User: The target is the ribosomal processing cysteine protease Prp from a Lachnospiraceae bacterium.

Target sequence: MISVKIYKTEDGKINGFQCLGHAGFAESGEDIVCAAVSMLVINTINSLEKFLPDDSFTVTTDEESGLIECVFDKKPSEKAGLLLDSMLLGLKSVEENYHGKYLKLVSK

Starting nanobody, numbered sequentially: QVQLVESGGGLVQAGGSLRLSCAASGFEVNGYKMAWYRQAPGKEREWVAAIYGDDGERKYADSVKGRFTISRDNAKNTVYLQMNSLKPEDTAVYYCYVRVLQSYWGQGTQVTVSA

Co-folded model of the target and the binder:
Amino acid sequence: MISVKIYKTEDGKINGFQCLGHAGFAESGEDIVCAAVSMLVINTINSLEKFLPDDSFTVTTDEESGLIECVFDKKPSEKAGLLLDSMLLGLKSVEENYHGKYLKLVSK
Amino acid sequence: QVQLVESGGGLVQAGGSLRLSCAASGFEVNGYKMAWYRQAPGKEREWVAAIYGDDGERKYADSVKGRFTISRDNAKNTVYLQMNSLKPEDTAVYYCYVRVLQSYWGQGTQVTVSA
């Protein structure tokens, strides 16, 4: 089970997220979901770093728990918000397609 | 264990130059994006410059283009920020940054530019 928690500022803008957990070993459905979630999250972080260097954030990881946490140092730019919304759109699609079996999105 | 140690800060008159160094350990600087950030008193931390590990591309904030140069020395595992034509508004603590799975920040080095 993978959980993703979305952090929001007082005005409702996404200013970070926490991805936690591991996909189960050797299950075909879990392998596909784990790969999809990993690519969505990693590609979003990489895109922020490459295309939007003005947006400062801190990434924290822990291999044992499967933690990836991204927290912005200041309010994200409009373009960073679009990238984060794009990631969330993909994660919602994965959650819906698998009926929340392998992935749950948790609002703050 | 990833570590970043900044040095080279100090007091300089406007129009002067400084060279900041970021000595890295625990990873190879040529394999990752390395960046400089700065934070002035009462302000949010802002990006200054980056050098990318994949293609060696260099990027700069508009406020420093043409005055600052980021570079790296792979043999010394060190990243530099050459700061020329310094202005009082460049006064800040300068931080070195890398992400190797997770984010790492240096302790910071103070740059003070007097009028």

All structures and binding effects discussed here are computed, not measured.

Suppose someone swaps in R99N+L101W. Is that an upgrade for binding?

Expert: No, it is predicted to be a large downgrade. The binder's R99, in CDR3, forms a salt bridge with target E49, hydrogen bonds to N46 and packs against I45, E49 and V59. The binder's L101 only grazes target V59 and T61. The variant has no reliable pose. Asparagine lacks arginine's reach and charge, a plausible cause, but the bulky tryptophan could also contribute.

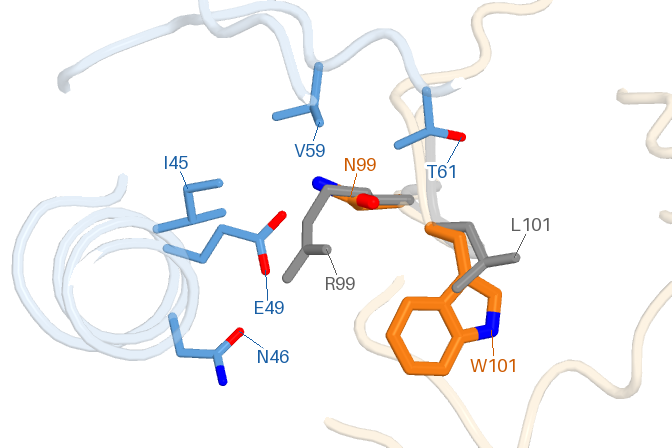
R99N+L101W laid onto the earlier pose near target I45, N46, E49, V59 and T61, with old side chains gray, new ones orange and target residues blue. Throughout, dashed lines are the polar contacts of just the one model drawn; some don't hold up in repeat predictions, and the text doesn't count them.

User: Is K33P+S103M something I'd regret ordering?

Expert: Probably; predicted binding gets far worse. The binder's K33, in CDR1, hydrogen bonds to the backbone of target E49. Its S103, in CDR3, lies against target T58 and V59, pairing backbone to backbone with V59 and making a further hydrogen bond to that backbone. Proline cannot replace lysine's bond, and methionine may crowd the strand pairing. No dependable pose emerges, and either edit could be responsible.

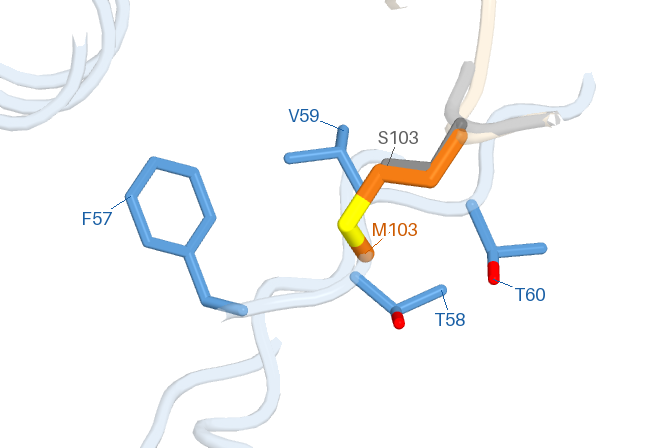
S103M laid onto the earlier pose beside target F57, T58, V59 and T60.

User: My colleague thinks K59T binds more poorly than the best design so far. Is that true?

Expert: Yes, the predictions agree, by a wide margin. The binder's K59, in CDR2, hydrogen bonds to the backbone of target K50. With threonine, the binder no longer settles into a clear position. The shorter side chain probably cannot reach that backbone.

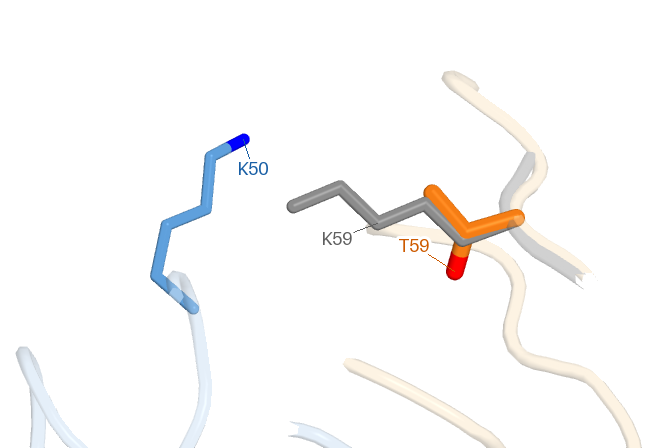
K59T laid onto the earlier pose near target K50.

User: Should G31N+K33R be considered a downgrade?

Expert: No, it is a predicted upgrade and becomes the best design so far. Position 31, in CDR1, has no stable contact with the target before or after. R33 gives up lysine's hydrogen bond to the backbone of target E49 and only brushes E49 and P53. The binder's Y52 also loses its bond to the backbone of target K50. These contacts don't explain the gain, and neither edit can be credited alone.

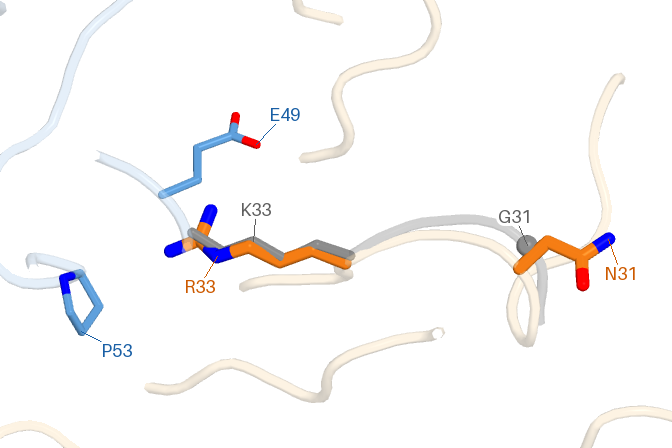
G31N+K33R with target E49 and P53.

User: Suppose R99M goes in next. Does that improve binding?

Expert: No, the prediction is a steep decline, with no credible pose. Methionine is long enough that it might pack against target I45 and V59, but it cannot reproduce arginine's salt bridge to E49 or its hydrogen bond to N46. As a lone edit, it suggests that hydrophobic packing is not enough here.

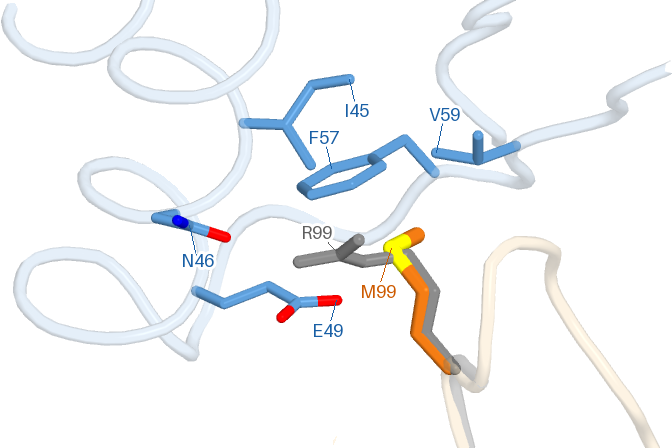
R99M laid onto the earlier pose among target I45, N46, E49, F57 and V59.

User: Would I regret ordering Y97P+R99G?

Expert: Probably; binding is expected to be much weaker. The binder's Y97, at the base of CDR3, only skims target E49 and F57, but proline could distort the backbone there. Glycine removes the whole side chain that R99 uses against target I45, N46, E49 and V59. The pose becomes uncertain, as with R99M, though the two edits cannot be separated.

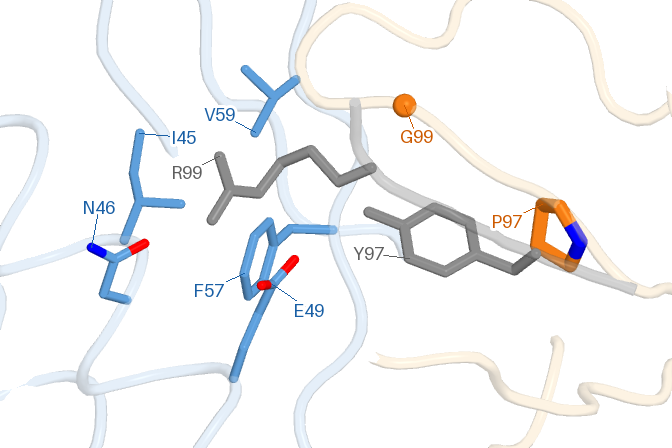
Y97P+R99G laid onto the earlier pose near target I45, N46, E49, F57 and V59.

User: Is my colleague right that Y97H+R99Y binds more poorly than the best design so far?

Expert: Yes, far more poorly in the predictions, again without a trustworthy pose. Histidine keeps a ring at the binder's lightly engaged position 97. Tyrosine at 99 can donate a hydrogen bond but has no positive charge for target E49. Losing that charge is common to every R99 replacement so far, making it a likely cause.

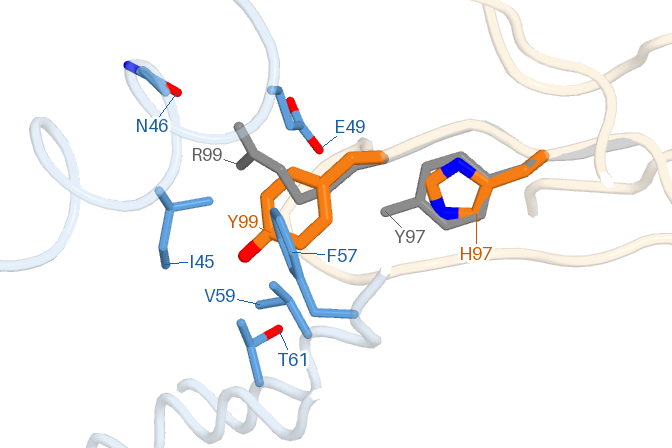
Y97H+R99Y laid onto the earlier pose near target I45, N46, E49, F57, V59 and T61.

User: Does E28D+L101R count as a downgrade?

Expert: No, it is modelled as an upgrade, and both edits carry forward into the best design so far. Position 28, in CDR1, makes no lasting target contact with either acid. R101 keeps leucine's glancing contact with target V59 and T61 and extends toward E63. A positive charge near that glutamate may help, although the contact is faint in this model and E28D could share the credit.

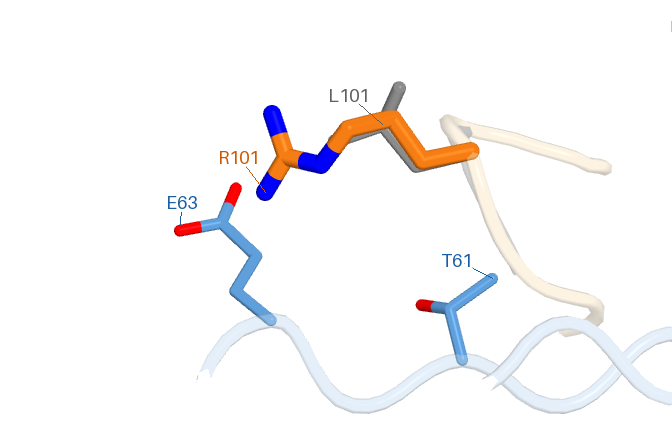
L101R with target T61 and E63.

User: Suppose someone swaps in D54P. Is that an upgrade?

Expert: No, it is a predicted downgrade. In the best design so far, the binder's D54, in CDR2, forms a salt bridge with target K50. Proline makes no stable contact with the target. The lost charge pairing is a likely reason, and proline may also constrain the loop.

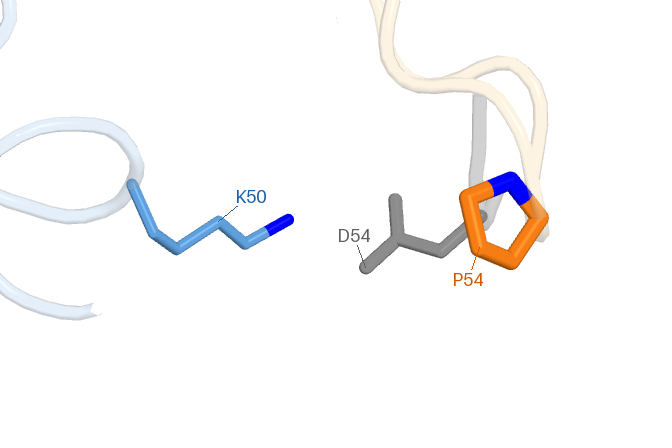
D54P near target K50.

User: Is Y97S an order I'd regret?

Expert: No, it improves predicted binding and becomes the best design so far. The binder's tyrosine makes only marginal contact with target E49 and F57, and serine makes none that persists. Removing the ring might let neighboring residues settle better, but the contacts at 97 do not explain the gain.

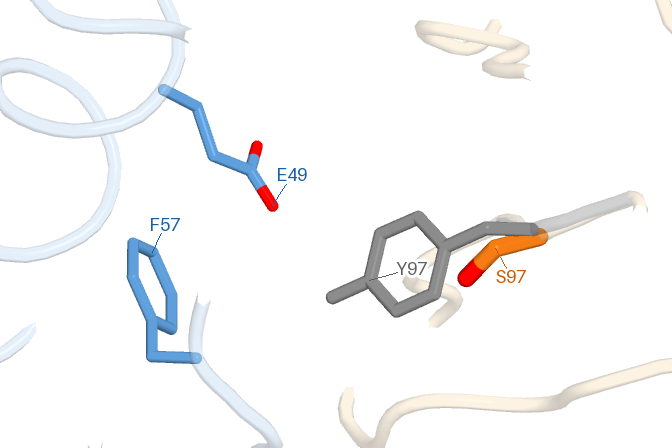
Y97S near target E49 and F57.

User: My colleague expects R101K+Q102E to bind more poorly than the best design so far. Does it?

Expert: No, predicted binding is comparable, and the edits are not kept. The binder's R101 by now forms a salt bridge with target E63, whereas lysine only grazes V59, T61 and E63. The binder's E102, like Q102, packs against target T60 and T61 and bonds to the T61 backbone, but it loses glutamine's additional hydrogen bond to T61. Those lost interactions appear dispensable, at least in this combination.

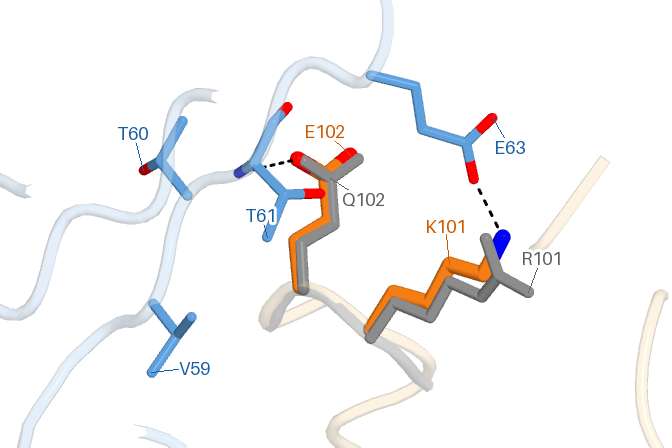
R101K+Q102E with target V59, T60, T61 and E63.

User: Should S103Y be considered a downgrade?

Expert: Yes, a large one in the predictions. The binder's S103 sits tightly against target T58 and V59 and hydrogen bonds to the V59 backbone. With tyrosine, no convincing pose is found. A large side chain probably prevents the backbones from pairing, which would also fit the earlier variant containing S103M.

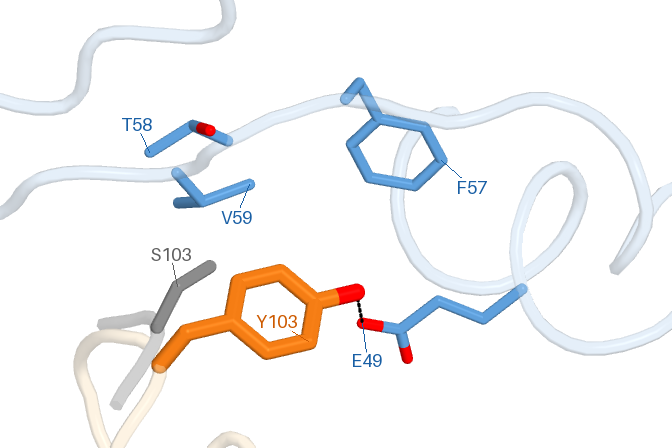
S103Y near target E49, F57, T58 and V59.

User: Suppose D54L goes in. Is binding any better?

Expert: No, it is computed to be worse. Leucine at binder position 54 loses the salt bridge with target K50 and forms no stable contact in its place. Since leucine and proline both set the design back, the missing negative charge is a simpler explanation than proline's rigidity.

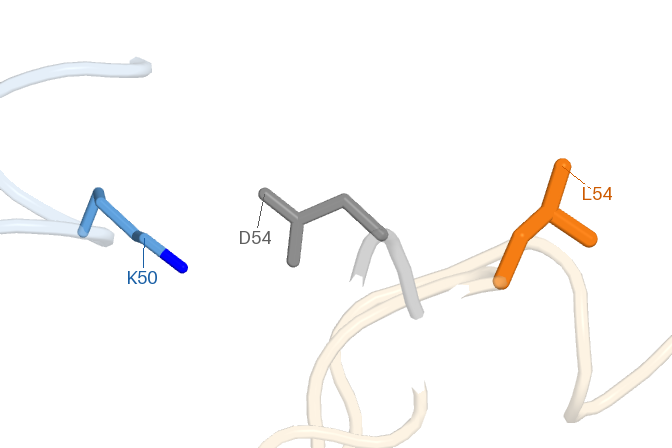
D54L near target K50.

User: Would I regret ordering R33Q+D54E?

Expert: Probably; predicted binding drops sharply and the pose is unresolved. The binder's R33 now packs against target E49, and glutamine removes the positive charge beside that acid. Glutamate at binder position 54 keeps the charge that pairs with target K50, but its extra length may alter the geometry. Either edit, or both, could account for the drop.

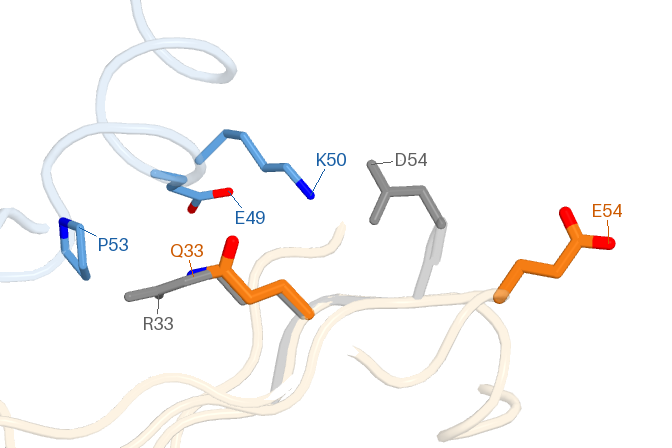
R33Q+D54E laid onto the earlier pose near target E49, K50 and P53.

User: Is it true, as my colleague thinks, that D55W+E57I binds more poorly than the best design so far?

Expert: Yes, it is predicted to bind much more poorly. The binder's D55 and E57, both in CDR2, each form a salt bridge with target K50. Replacing them with hydrophobic side chains leaves no well-defined pose. This suggests that K50 favors an acidic cluster, though it does not show which acid matters more.

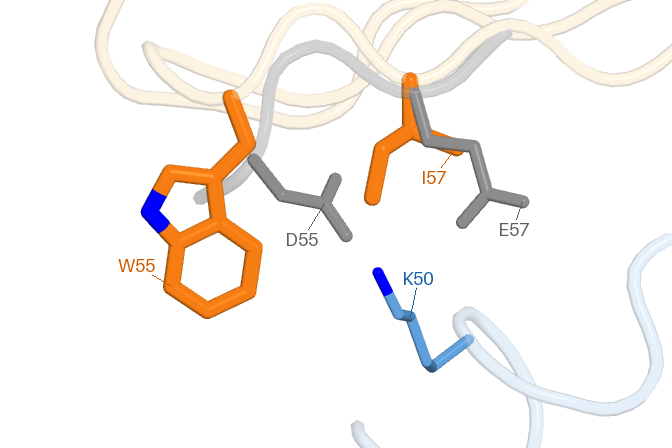
D55W+E57I laid onto the earlier pose near target K50.

User: Is M34V a downgrade?

Expert: No, it is essentially a lateral move in the predictions and is not kept. Neither methionine nor valine at this CDR1 position holds a contact with the target. The residue usually points into a nanobody's core, where another hydrophobic side chain may serve.

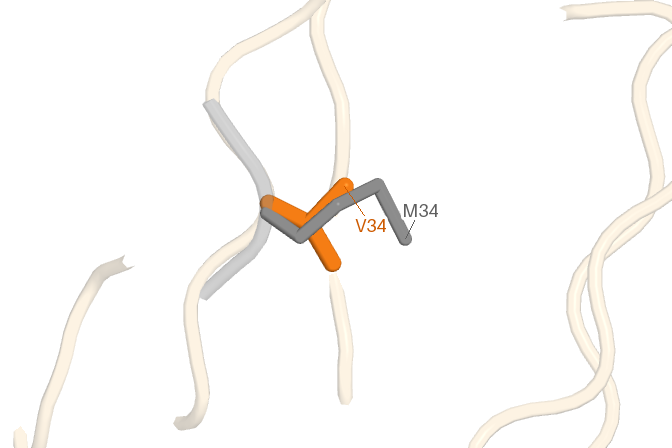
M34V, with no target residue close enough to be drawn.

User: Suppose someone swaps in N30S+R58K. Is that an upgrade?

Expert: No, the prediction is more of a wash, so the best design so far stands. Binder positions 30, in CDR1, and 58, in CDR2, have no persistent target contact before or after. Both edits are conservative, keeping a small polar residue and a positive one.

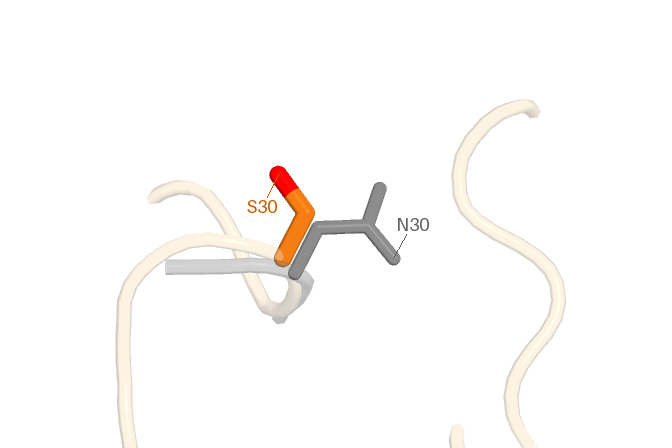
N30S, with no target residue close enough to be drawn.

User: Is N30S+M34V something I'd regret ordering?

Expert: Not really; expected binding is about the same, and the edits are not carried forward. Neither CDR1 position engages the target steadily with its old or new side chain, consistent with the earlier neutral variants containing these edits.

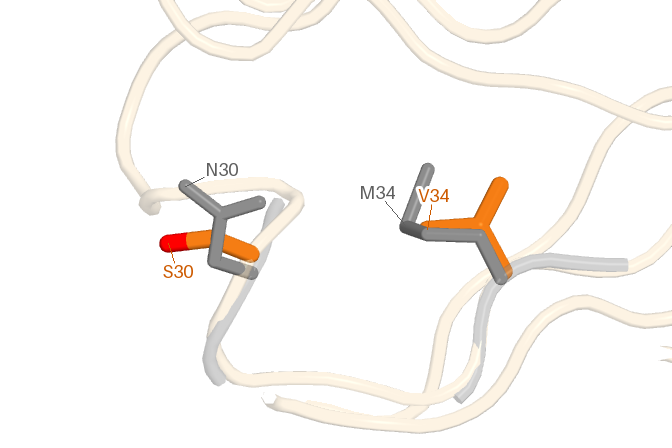
N30S+M34V, with no target residue close enough to be drawn.

User: Which design comes out best overall?

Expert: The one combining G31N+K33R, E28D+L101R and Y97S. It is predicted to bind far better than the starting nanobody, with moderate confidence in the modelled interface.

Final sequence: QVQLVESGGGLVQAGGSLRLSCAASGFDVNNYRMAWYRQAPGKEREWVAAIYGDDGERKYADSVKGRFTISRDNAKNTVYLQMNSLKPEDTAVYYCSVRVRQSYWGQGTQVTVSA

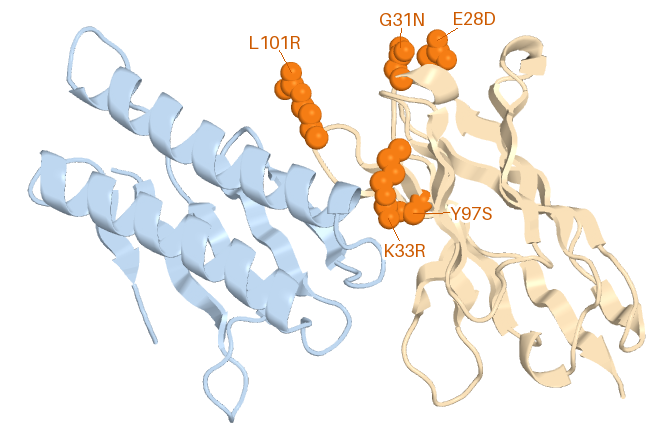
The whole final complex, with the target pale blue, the binder pale orange and side chains that differ from the start as orange spheres.

User: What does this target want from a binder?

Expert: The predictions favor complementary charges around the target's helical E49 and K50, along with close pairing to its strand at V59. Arginine at binder position 99 serves target E49 and N46 while packing against I45 and V59. Target K50 favors the binder's acidic D54, D55 and E57, with the long K59 reaching its backbone. The binder's R33 and Y52 rest against target E49.

Along the target's strand, the predictions favor a small serine at binder position 103, with Q102 against target T60 and T61. A positive residue at binder position 101 seems to suit target E63, and serine is preferred over tyrosine at 97. The framework's Y37, E44, R45 and W47 contact target S56, K74, D73 and the P53 and D54 pair, respectively, but no variant tests them.

Conservative edits at binder positions 30, 34 and 58 make little predicted difference. The predictions argue against replacing the binder's R99, shortening its K59, putting bulk at 103 or trading its CDR2 acids for hydrophobic residues.